The target is the bacterial molybdopterin synthase sulfur carrier subunit, a small protein that delivers sulfur during molybdenum cofactor biosynthesis. The site covers part of its beta sheet, the neighbouring loops, the edge of a helix and the start of the C-terminal tail.

Target sequence: MIVIKYFASLKAIADKDEETVDIEKPITMDQLSDIISKSTPSMGEILREKKVMISVNQEMASAETIIRDGDEVAFLPPFSGGTK

The binder is a 94-residue minibinder that faces this site with its first and third helices.

Starting sequence: SLEEERARRAQEYLLKVMVNIIVNARAGKVEGYDAEKFREMASFLSLDSLETIRDWYESILAWILADVPEENFPGVLEVHNTFMDIIEAAIAAH

In silico complex, binder last:
Amino acid sequence: MIVIKYFASLKAIADKDEETVDIEKPITMDQLSDIISKSTPSMGEILREKKVMISVNQEMASAETIIRDGDEVAFLPPFSGGTK
Amino acid sequence: SLEEERARRAQEYLLKVMVNIIVNARAGKVEGYDAEKFREMASFLSLDSLETIRDWYESILAWILADVPEENFPGVLEVHNTFMDIIEAAIAAH
């Protein structure tokens, strides 16, 4: 199982601090996004639009990051200040 | 260019360190970062990049600190102040 943690304003959007997800094999970030969109629909658009910064096991993740059983995934507000 | 690549790697480094501290703040695990390397990497960034990072960090800081248990708060606050001081000093150098 993996642990999903929501940080800062994302706690309010998700209406939870964390949740767990069971996986049978390693998954991609897109596959995780699909799972979260079903369990926490309010996060669906944010994840689809990539309006989130993601860390895996306390390190910043990329689009190529593979998520494995036992991983801790954190969602943080996006680093998007340069779009102002 | 080599200068553009250096700046990109420096921004990535700063963000990785800051995110690591953020996600571990609740547990009070805020050690192990290299402040001198953080300062060096910040010196490679443009004014715009530094201001963007500062604004991003400020936008989430209150949420992060509110989540930190009282016994861990002084240590977490000190690390936050250190990061902000380094970023502000790099901004002022421009």
């Amino acid at each position: 199982m993996i642990v999903i943690k929501y940080f800062a304003s994302l706690k309010a959007i998700a209406d939870k601090d964390e949740e767990t997800v069971d996986i049978e094999k390693p998954i991609t970030m897109d596959q995780l996004s699909d799972i979260i969109s079903k369990s926490t629909p309010s996060m669906g658009e944010i994840l689809r639009e990539k309006k989130v910064m993601i860390s895996v096991n306390q390190e910043m993740a990329s689009a190529e990051t593979i998520i494995r059983d036992g991983d801790e995934v954190a969602f943080l507000p996006p680093f998007s200040g340069g779009t102002k | 260019s080599l200068e553009e690549e250096r700046a990109r790697r420096a921004q990535e480094y700063l963000l990785k360190v800051m995110v690591n501290i953020i996600v571990n703040a609740r547990a009070g695990k805020v050690e192990g970062y290299d402040a001198e390397k953080f300062r060096e990497m910040a010196s490679f960034l443009s004014l715009d990049s530094l201001e963007t990072i500062r604004d991003w960090y400020e936008s989430i800081l209150a949420w992060i600190l509110a989540d930190v248990p009282e016994e861990n708060f002084p240590g977490v606050l000190e690390v936050h102040n250190t990061f902000m001081d380094i970023i502000e000093a790099a901004i002022a150098a421009h």

All structures and binding changes here come from a structure prediction model's assessment of the interface, with nothing measured at the bench. Each mutant is made from, and compared with, the best design so far, which I call the template.

## Mutant 1: position 52

This mutant has tryptophan in place of Thr52, a residue in the binder's helix 3 that rests against Phe79 and Gly81 of the target's tail. Predicted affinity is lower, and the binder cannot be placed on the target with confidence. A likely reason is that the large indole ring fits poorly where a small side chain meets the tail.

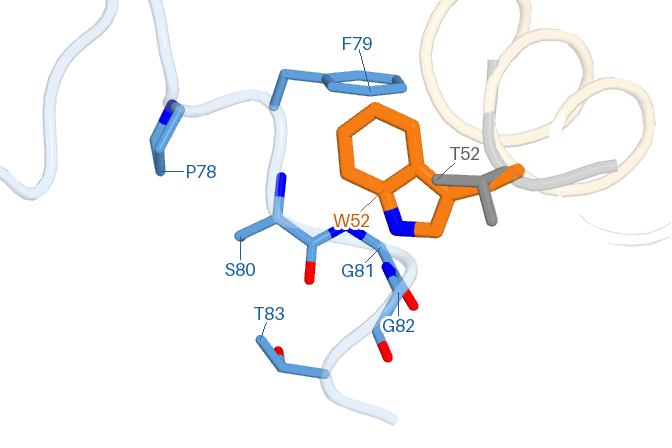
Tryptophan (orange) in place of Thr52 (gray), overlaid on the template's pose, with target residues Pro78 to Thr83 in blue. Here and below, any dashes link polar atoms that lie close in one sampled model; the discussion ignores those that don't recur across predictions.

## Mutant 2: positions 56 and 63

Helix 3 takes two mutations, valine in place of Trp56 and serine in place of Trp63. Trp56 lies against the target's Met53 and Phe79 and hydrogen-bonds to the backbone of Pro77 and Pro78, while Trp63 covers the target's Ala8 and Ser9. The pair is predicted to diminish binding sharply, and no reliable complex emerges. Losing two large rings probably removes much of the buried surface, though this mutant cannot divide the blame between them.

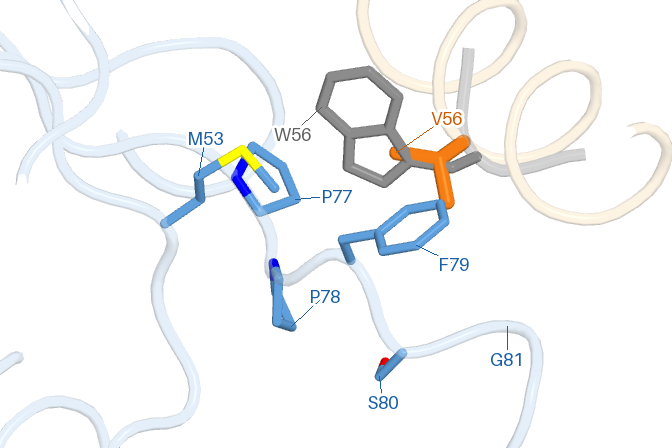
Valine in place of Trp56, overlaid on the template's pose, with target Met53, Pro77, Pro78 and Phe79.

## Mutant 3: position 23

Histidine goes in place of Val23 in helix 1, where the valine touches the target's Phe7 and Gln58. The result is lower predicted affinity, with an uncertain binding mode. Imidazole is bigger and more polar than valine's side chain, which may make it a poor neighbour for the phenyl ring.

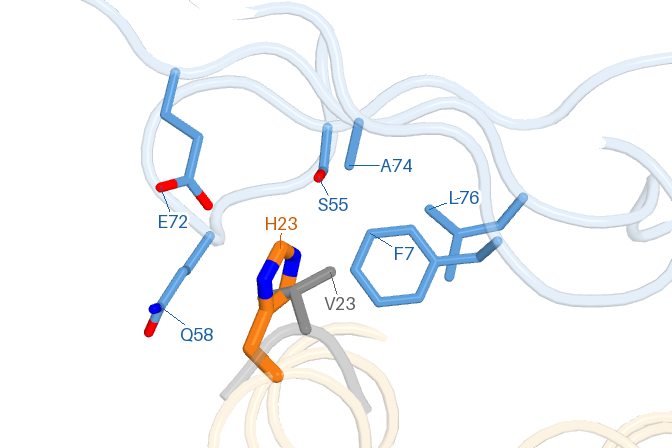
Histidine in place of Val23, near target Phe7, Gln58 and Leu76.

## Mutant 4: position 67

The mutation is glutamine in place of Asp67, the helix 3 residue that forms a salt bridge with the target's Lys11. It is predicted to diminish binding, and the binder's placement becomes unreliable. Glutamine can hydrogen-bond but is neutral, so the loss suggests that the negative charge is useful here.

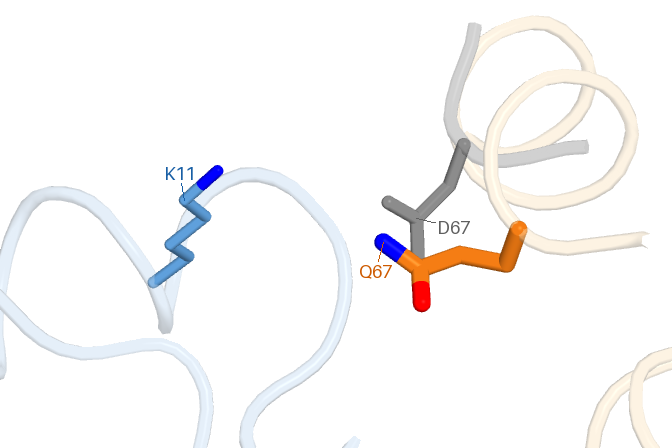
Glutamine in place of Asp67, with target Lys11.

## Mutant 5: position 15

Here the binder has lysine in place of Leu15, which reaches from helix 1 to the target's Met60 and Phe79. Predicted affinity is lower than the template's. The lysine keeps the contact with Phe79 but not with Met60. Elsewhere, the binder's Ile22 and Arg26 pick up target Phe7, while its Thr52 and Ile60 leave target Phe79 and Pro77 respectively. In this template, the gains along helix 1 apparently fail to pay for the lost packing.

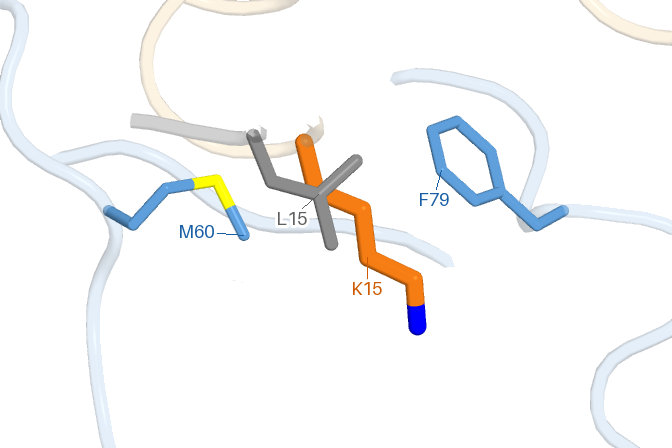
Lysine in place of Leu15, with target Met60 and Phe79.

## Mutant 6: position 19

Histidine in place of Val19 alters a helix 1 residue that only grazes the target's Met53, Ser55 and Met60. The mutation is predicted to diminish binding and leaves no trustworthy structure of the complex. Light contact need not mean spare room: a polar ring may well be awkward beside two methionines.

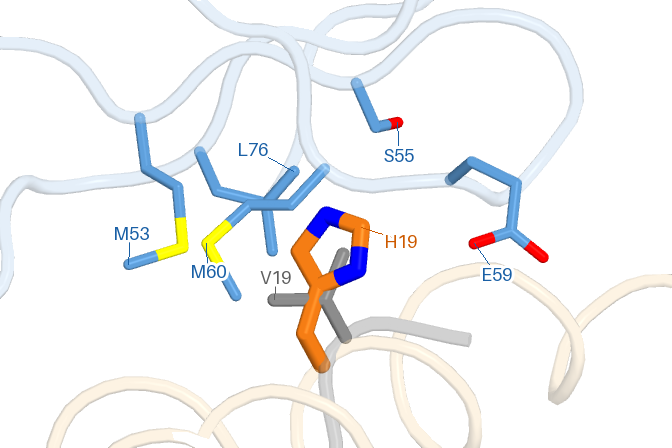
Histidine in place of Val19, with target Met53, Ser55, Met60 and Leu76.

## Mutant 7: position 56

The only change is asparagine in place of Trp56, the residue that meets the target's Met53, Phe79 and tail backbone. Predicted affinity is much lower, with no dependable placement of the binder. Replacing this tryptophan is therefore enough by itself to cause a large drop. Asparagine can donate hydrogen bonds, but it presumably lacks the reach and nonpolar area of the indole.

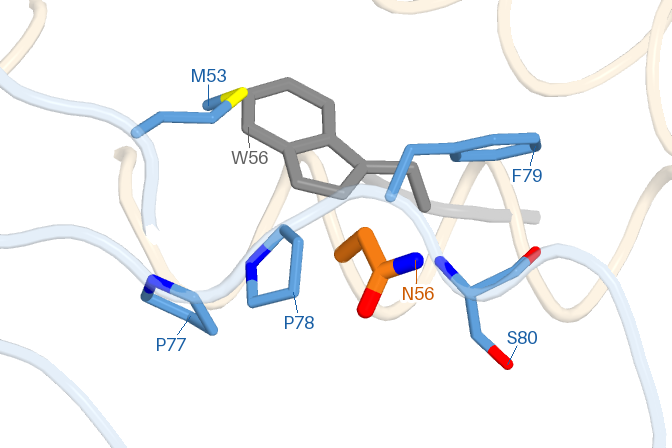
Asparagine in place of Trp56, with target Met53 and Pro77 to Ser80.

## Mutant 8: position 23

This one puts arginine in place of Val23, next to the target's Phe7 and Gln58. It is predicted to diminish binding severely, and the model settles on no clear arrangement. Taken with the histidine result, this suggests that the position suits a compact nonpolar group and copes especially badly with a long, charged one.

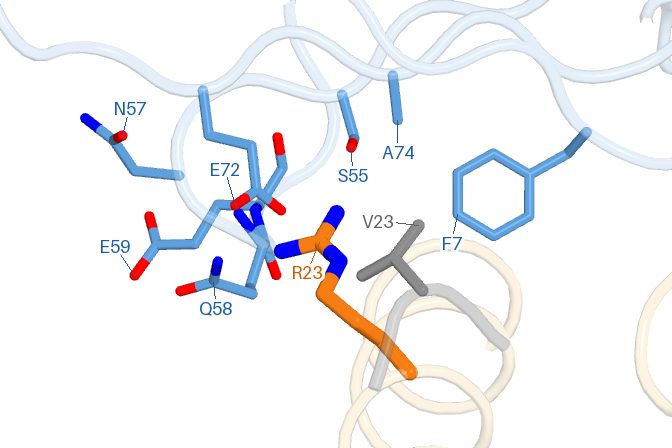
Arginine in place of Val23, overlaid on the template's pose, with target Phe7, Gln58 and Glu72.

## Mutant 9: position 22

Valine in place of Ile22 trims one carbon from a helix 1 side chain that leans on the target's Leu76. Predicted affinity is essentially unchanged. Valine still reaches Leu76, so either branched hydrophobic residue seems adequate. The template keeps its isoleucine.

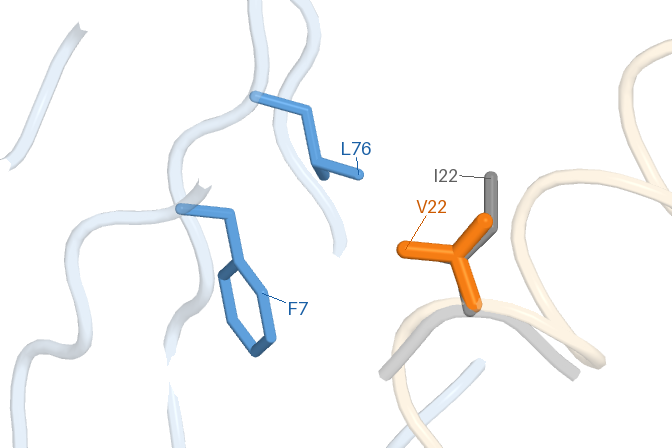
Valine in place of Ile22, with target Phe7 and Leu76.

## Mutant 10: position 56

Now histidine stands in place of Trp56, whose partners on the target are Met53, Phe79 and the backbone of Pro77 and Pro78. Predicted affinity is far lower, and the complex is too uncertain to read contacts from. Histidine is aromatic and has a ring NH, yet it fares as badly as asparagine. I infer that tryptophan's size and hydrophobicity are what count.

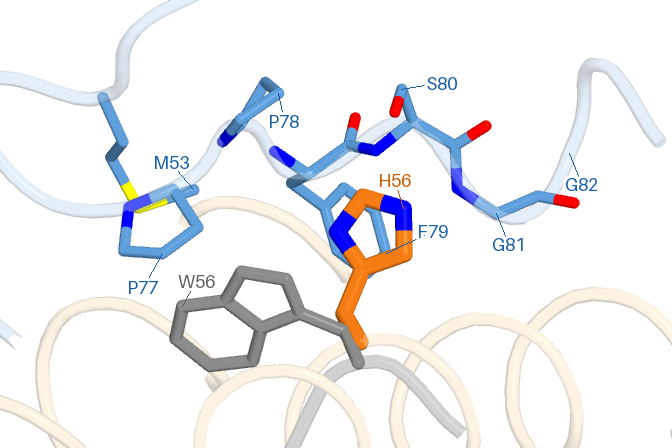
Histidine in place of Trp56, overlaid on the template's pose, with target Met53 and Pro77 to Gly82.

## Mutant 11: positions 23 and 67

Arginine in place of Val23 is combined with isoleucine in place of Asp67. The valine contacts the target's Phe7 and Gln58, and the aspartate pairs with its Lys11. Together the mutations are predicted to diminish binding greatly, leaving no credible binding mode. The arginine causes a large drop by itself, so little can be learned about the isoleucine, although it cannot form a salt bridge.

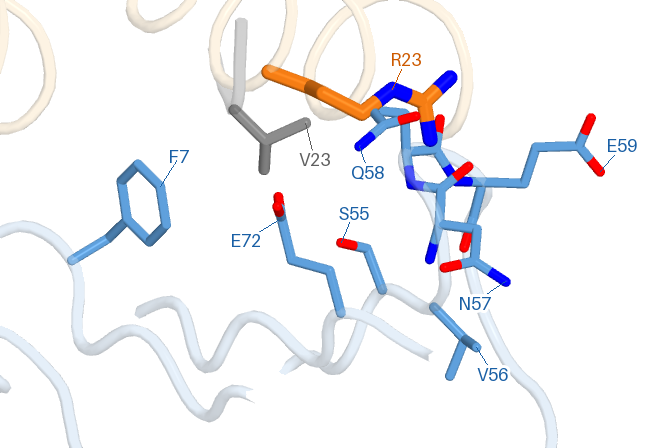
Arginine in place of Val23, overlaid on the template's pose, with target Phe7, Ser55 to Glu59, and Glu72.

## Mutant 12: positions 53 and 63

Helix 3 receives tryptophan in place of Ile53, which touches target Phe79, and histidine in place of Trp63, which touches target Ala8 and Ser9. Predicted affinity stays about level, and neither mutation is carried forward.

Both new residues keep their predecessors' partners. The binder's Leu15 trades target Phe79 for Met53, its Asn20 and Ile22 gain packing against target Gln58 and Phe7, and its Trp56 loses the hydrogen bond to target Pro77. The two positions may be fairly tolerant, or the mutations may have effects that cancel.

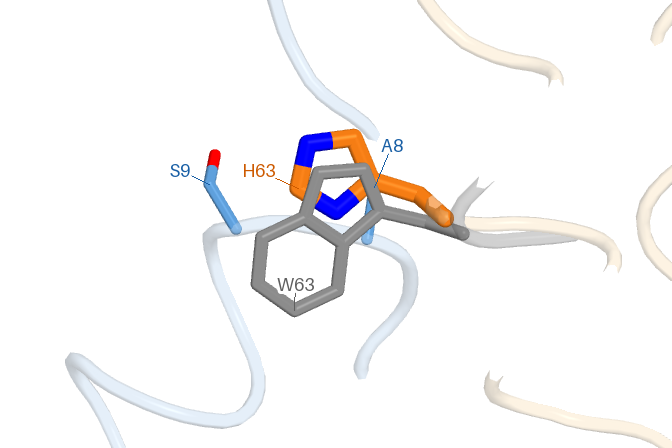
Histidine in place of Trp63, with target Ala8 and Ser9.

## Mutant 13: positions 19 and 20

This mutant has asparagine in place of Val19 and leucine in place of Asn20. The valine brushes the target's Met53, Ser55 and Met60, while Asn20 hydrogen-bonds to the backbone of target Gln58. Predicted affinity comes out lower, and the docking is unreliable. Leucine's side chain cannot make that hydrogen bond, and an amide may be unwelcome beside the methionines, so either mutation could be responsible.

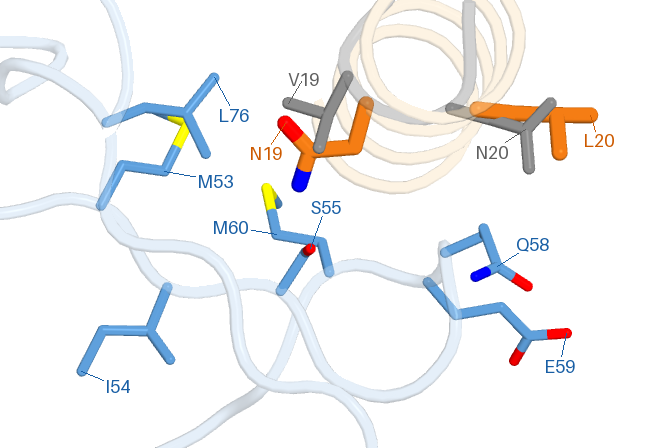
Asparagine in place of Val19 and leucine in place of Asn20, overlaid on the template's pose, with target Met53, Ser55, Gln58 and Met60.

## Mutant 14: position 18

Alanine goes in place of Met18, a helix 1 residue with no consistent contact with the target. The mutation is predicted to boost binding strongly, and this mutant becomes the template.

The alanine has no consistent contact either. Further along the helix, however, Ile22 and Arg26 now lie against the target's Phe7, and Arg26 forms a salt bridge with target Glu18. The binder's Thr52 loses touch with target Gly81. The effect looks indirect: removing the bulky methionine may let helix 1 seat better, and alanine also favors helix formation.

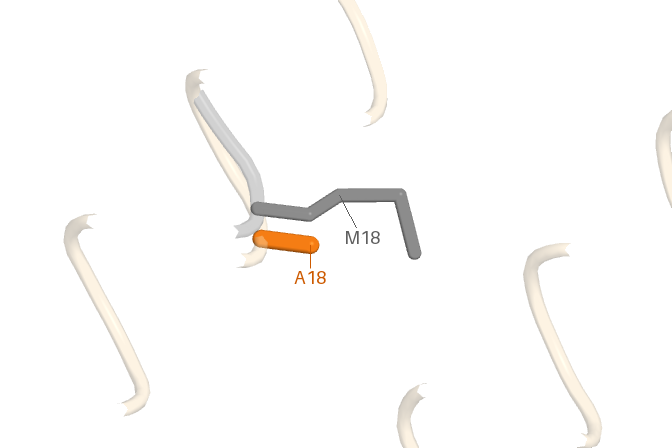
Alanine in place of Met18, with no target residue near enough to be shown.

## Mutant 15: position 52

Tryptophan in place of Thr52 is now tried in the Ala18 template, where the threonine touches the target's Phe79. Predicted affinity is much lower. The tryptophan contacts target Phe79 and Gly81, and the binder's Leu15 gains target Met53, so the contacts do not explain the drop. With losses in two templates, bulk at this position seems to be unfavorable even when it adds contact.

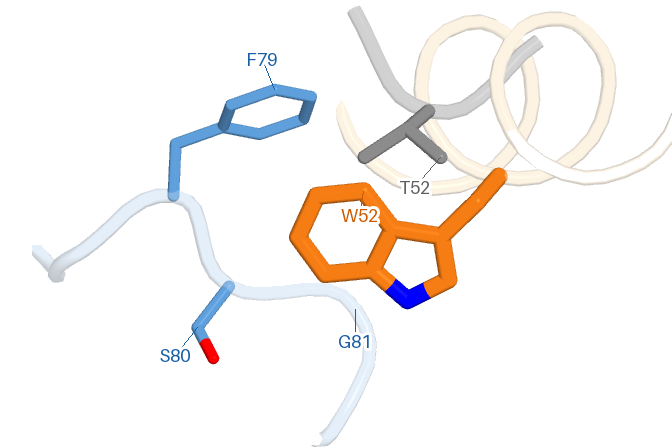
Tryptophan in place of Thr52, with target Phe79, Ser80 and Gly81.

## Mutant 16: positions 16 and 71

The mutations are leucine in place of Lys16 in helix 1 and serine in place of Glu71 in helix 4. Lys16 only skims the target's Glu59, and Glu71 has no regular partner on the target. Predicted affinity is higher, so both mutations join Ala18 in the template.

Leu16 settles against the target's Glu59 and Met60, and that methionine now meets the binder's Val19 instead of Leu15. Better hydrophobic cover for Met60 is a plausible explanation. Ser71 still makes no regular contact, but neither mutation is tested alone, so the credit stays with the pair.

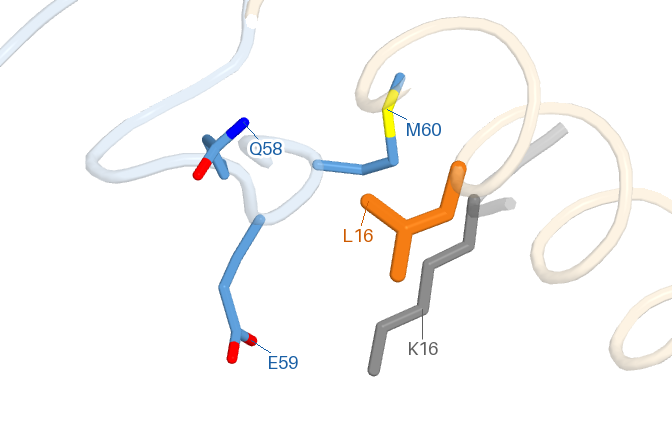
Leucine in place of Lys16, with target Gln58, Glu59 and Met60.

## Mutant 17: position 26

Here isoleucine is in place of Arg26 in helix 1. In the current template, the arginine hydrogen-bonds to the backbone of the target's Tyr6 and Asp17, lies against its Phe7, and sits near the like charge of its Lys11. The mutation is predicted to diminish binding steeply.

Isoleucine hardly reaches Phe7. The binder's Val23 also loses target Gln58, while its Leu15 gains target Met53. Arginine's length and hydrogen bonds are apparently worth much more than any relief from charge repulsion.

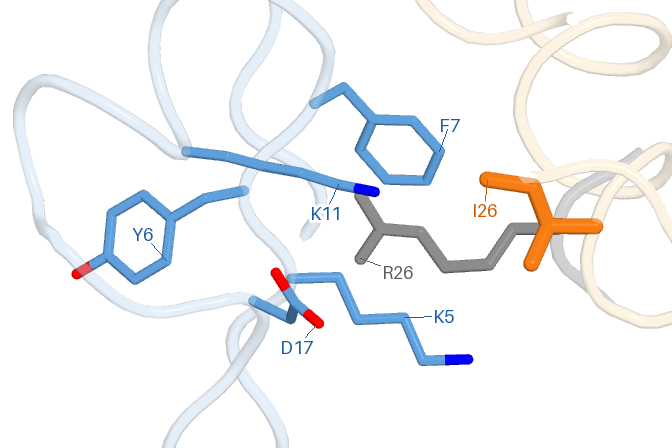
Isoleucine in place of Arg26, with target Tyr6, Phe7, Lys11 and Asp17.

## Mutant 18: position 15

Lysine in place of Leu15 is now tried in the template carrying Ala18, Leu16 and Ser71, where the leucine touches only the target's Phe79. It is predicted to boost binding, and the mutation is kept.

Lys15 lies against target Met53 and Phe79, presumably using the hydrocarbon part of its side chain. The binder's Asn20 regains its hydrogen bond to the backbone of target Gln58, while its Val23 and Thr52 lose target Gln58 and Phe79 respectively. The same mutation lowers predicted affinity in mutant 5, where it costs a contact with target Met60. Here the binder's Leu16 and Val19 already cover that methionine, which may free position 15 to change.

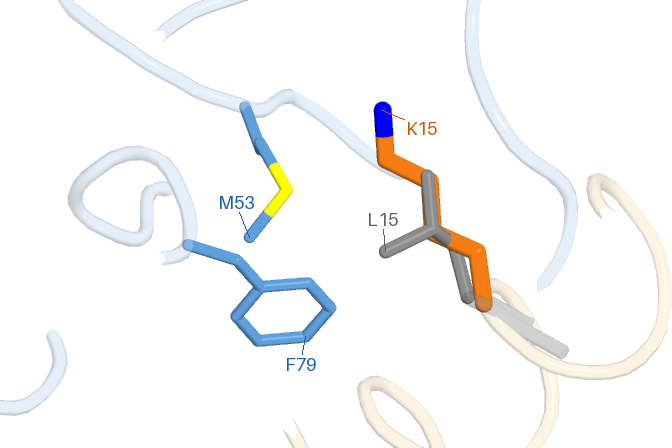
Lysine in place of Leu15, with target Met53 and Phe79.

## What this target wants

The best design overall is mutant 18, which carries Lys15, Leu16, Ala18 and Ser71. Its predicted affinity is far higher than that of the starting design, and its interface is modelled with confidence.

Final sequence: SLEEERARRAQEYLKLVAVNIIVNARAGKVEGYDAEKFREMASFLSLDSLETIRDWYESILAWILADVPESNFPGVLEVHNTFMDIIEAAIAAH

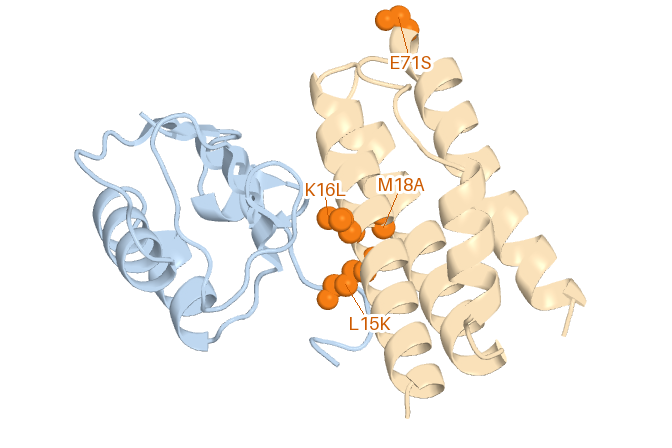
The whole final complex, with the target in pale blue, the binder in pale orange and the side chains that differ from the start as orange spheres.

The predictions favor a binder that surrounds the target's Phe79 with nonpolar surface. In the final complex, the binder's Lys15, Ala18, Val19, Trp56, Ile60 and Trp63 all touch it. Position 56 is best left as tryptophan, since every mutant with something smaller there shows a large predicted loss. Position 18 does much better with alanine than with methionine. The choice between leucine and lysine at 15 depends on the rest of the sequence, so a mutation rejected in one template can be worth retesting in another.

Along helix 1, the favored pattern is aliphatic side chains over the target's Met53, Met60, Leu76 and Phe7. That means leucine at 16 (tested only alongside Ser71), valine at 19 and 23, and isoleucine or valine at 22. Polar contacts complete the modelled interface: the binder's Arg26 reaches the backbone of target Tyr6 and Asp17, its Asp67 pairs with target Lys11, and its Asn20 and Asn24 hydrogen-bond to target Gln58. Of these, only Arg26 and Asp67 are supported by single mutations.

The predictions argue against tryptophan at 52, larger polar or charged residues at 19 and 23, a smaller side chain at 56, a short hydrophobic residue at 26, and removal of the negative charge at 67.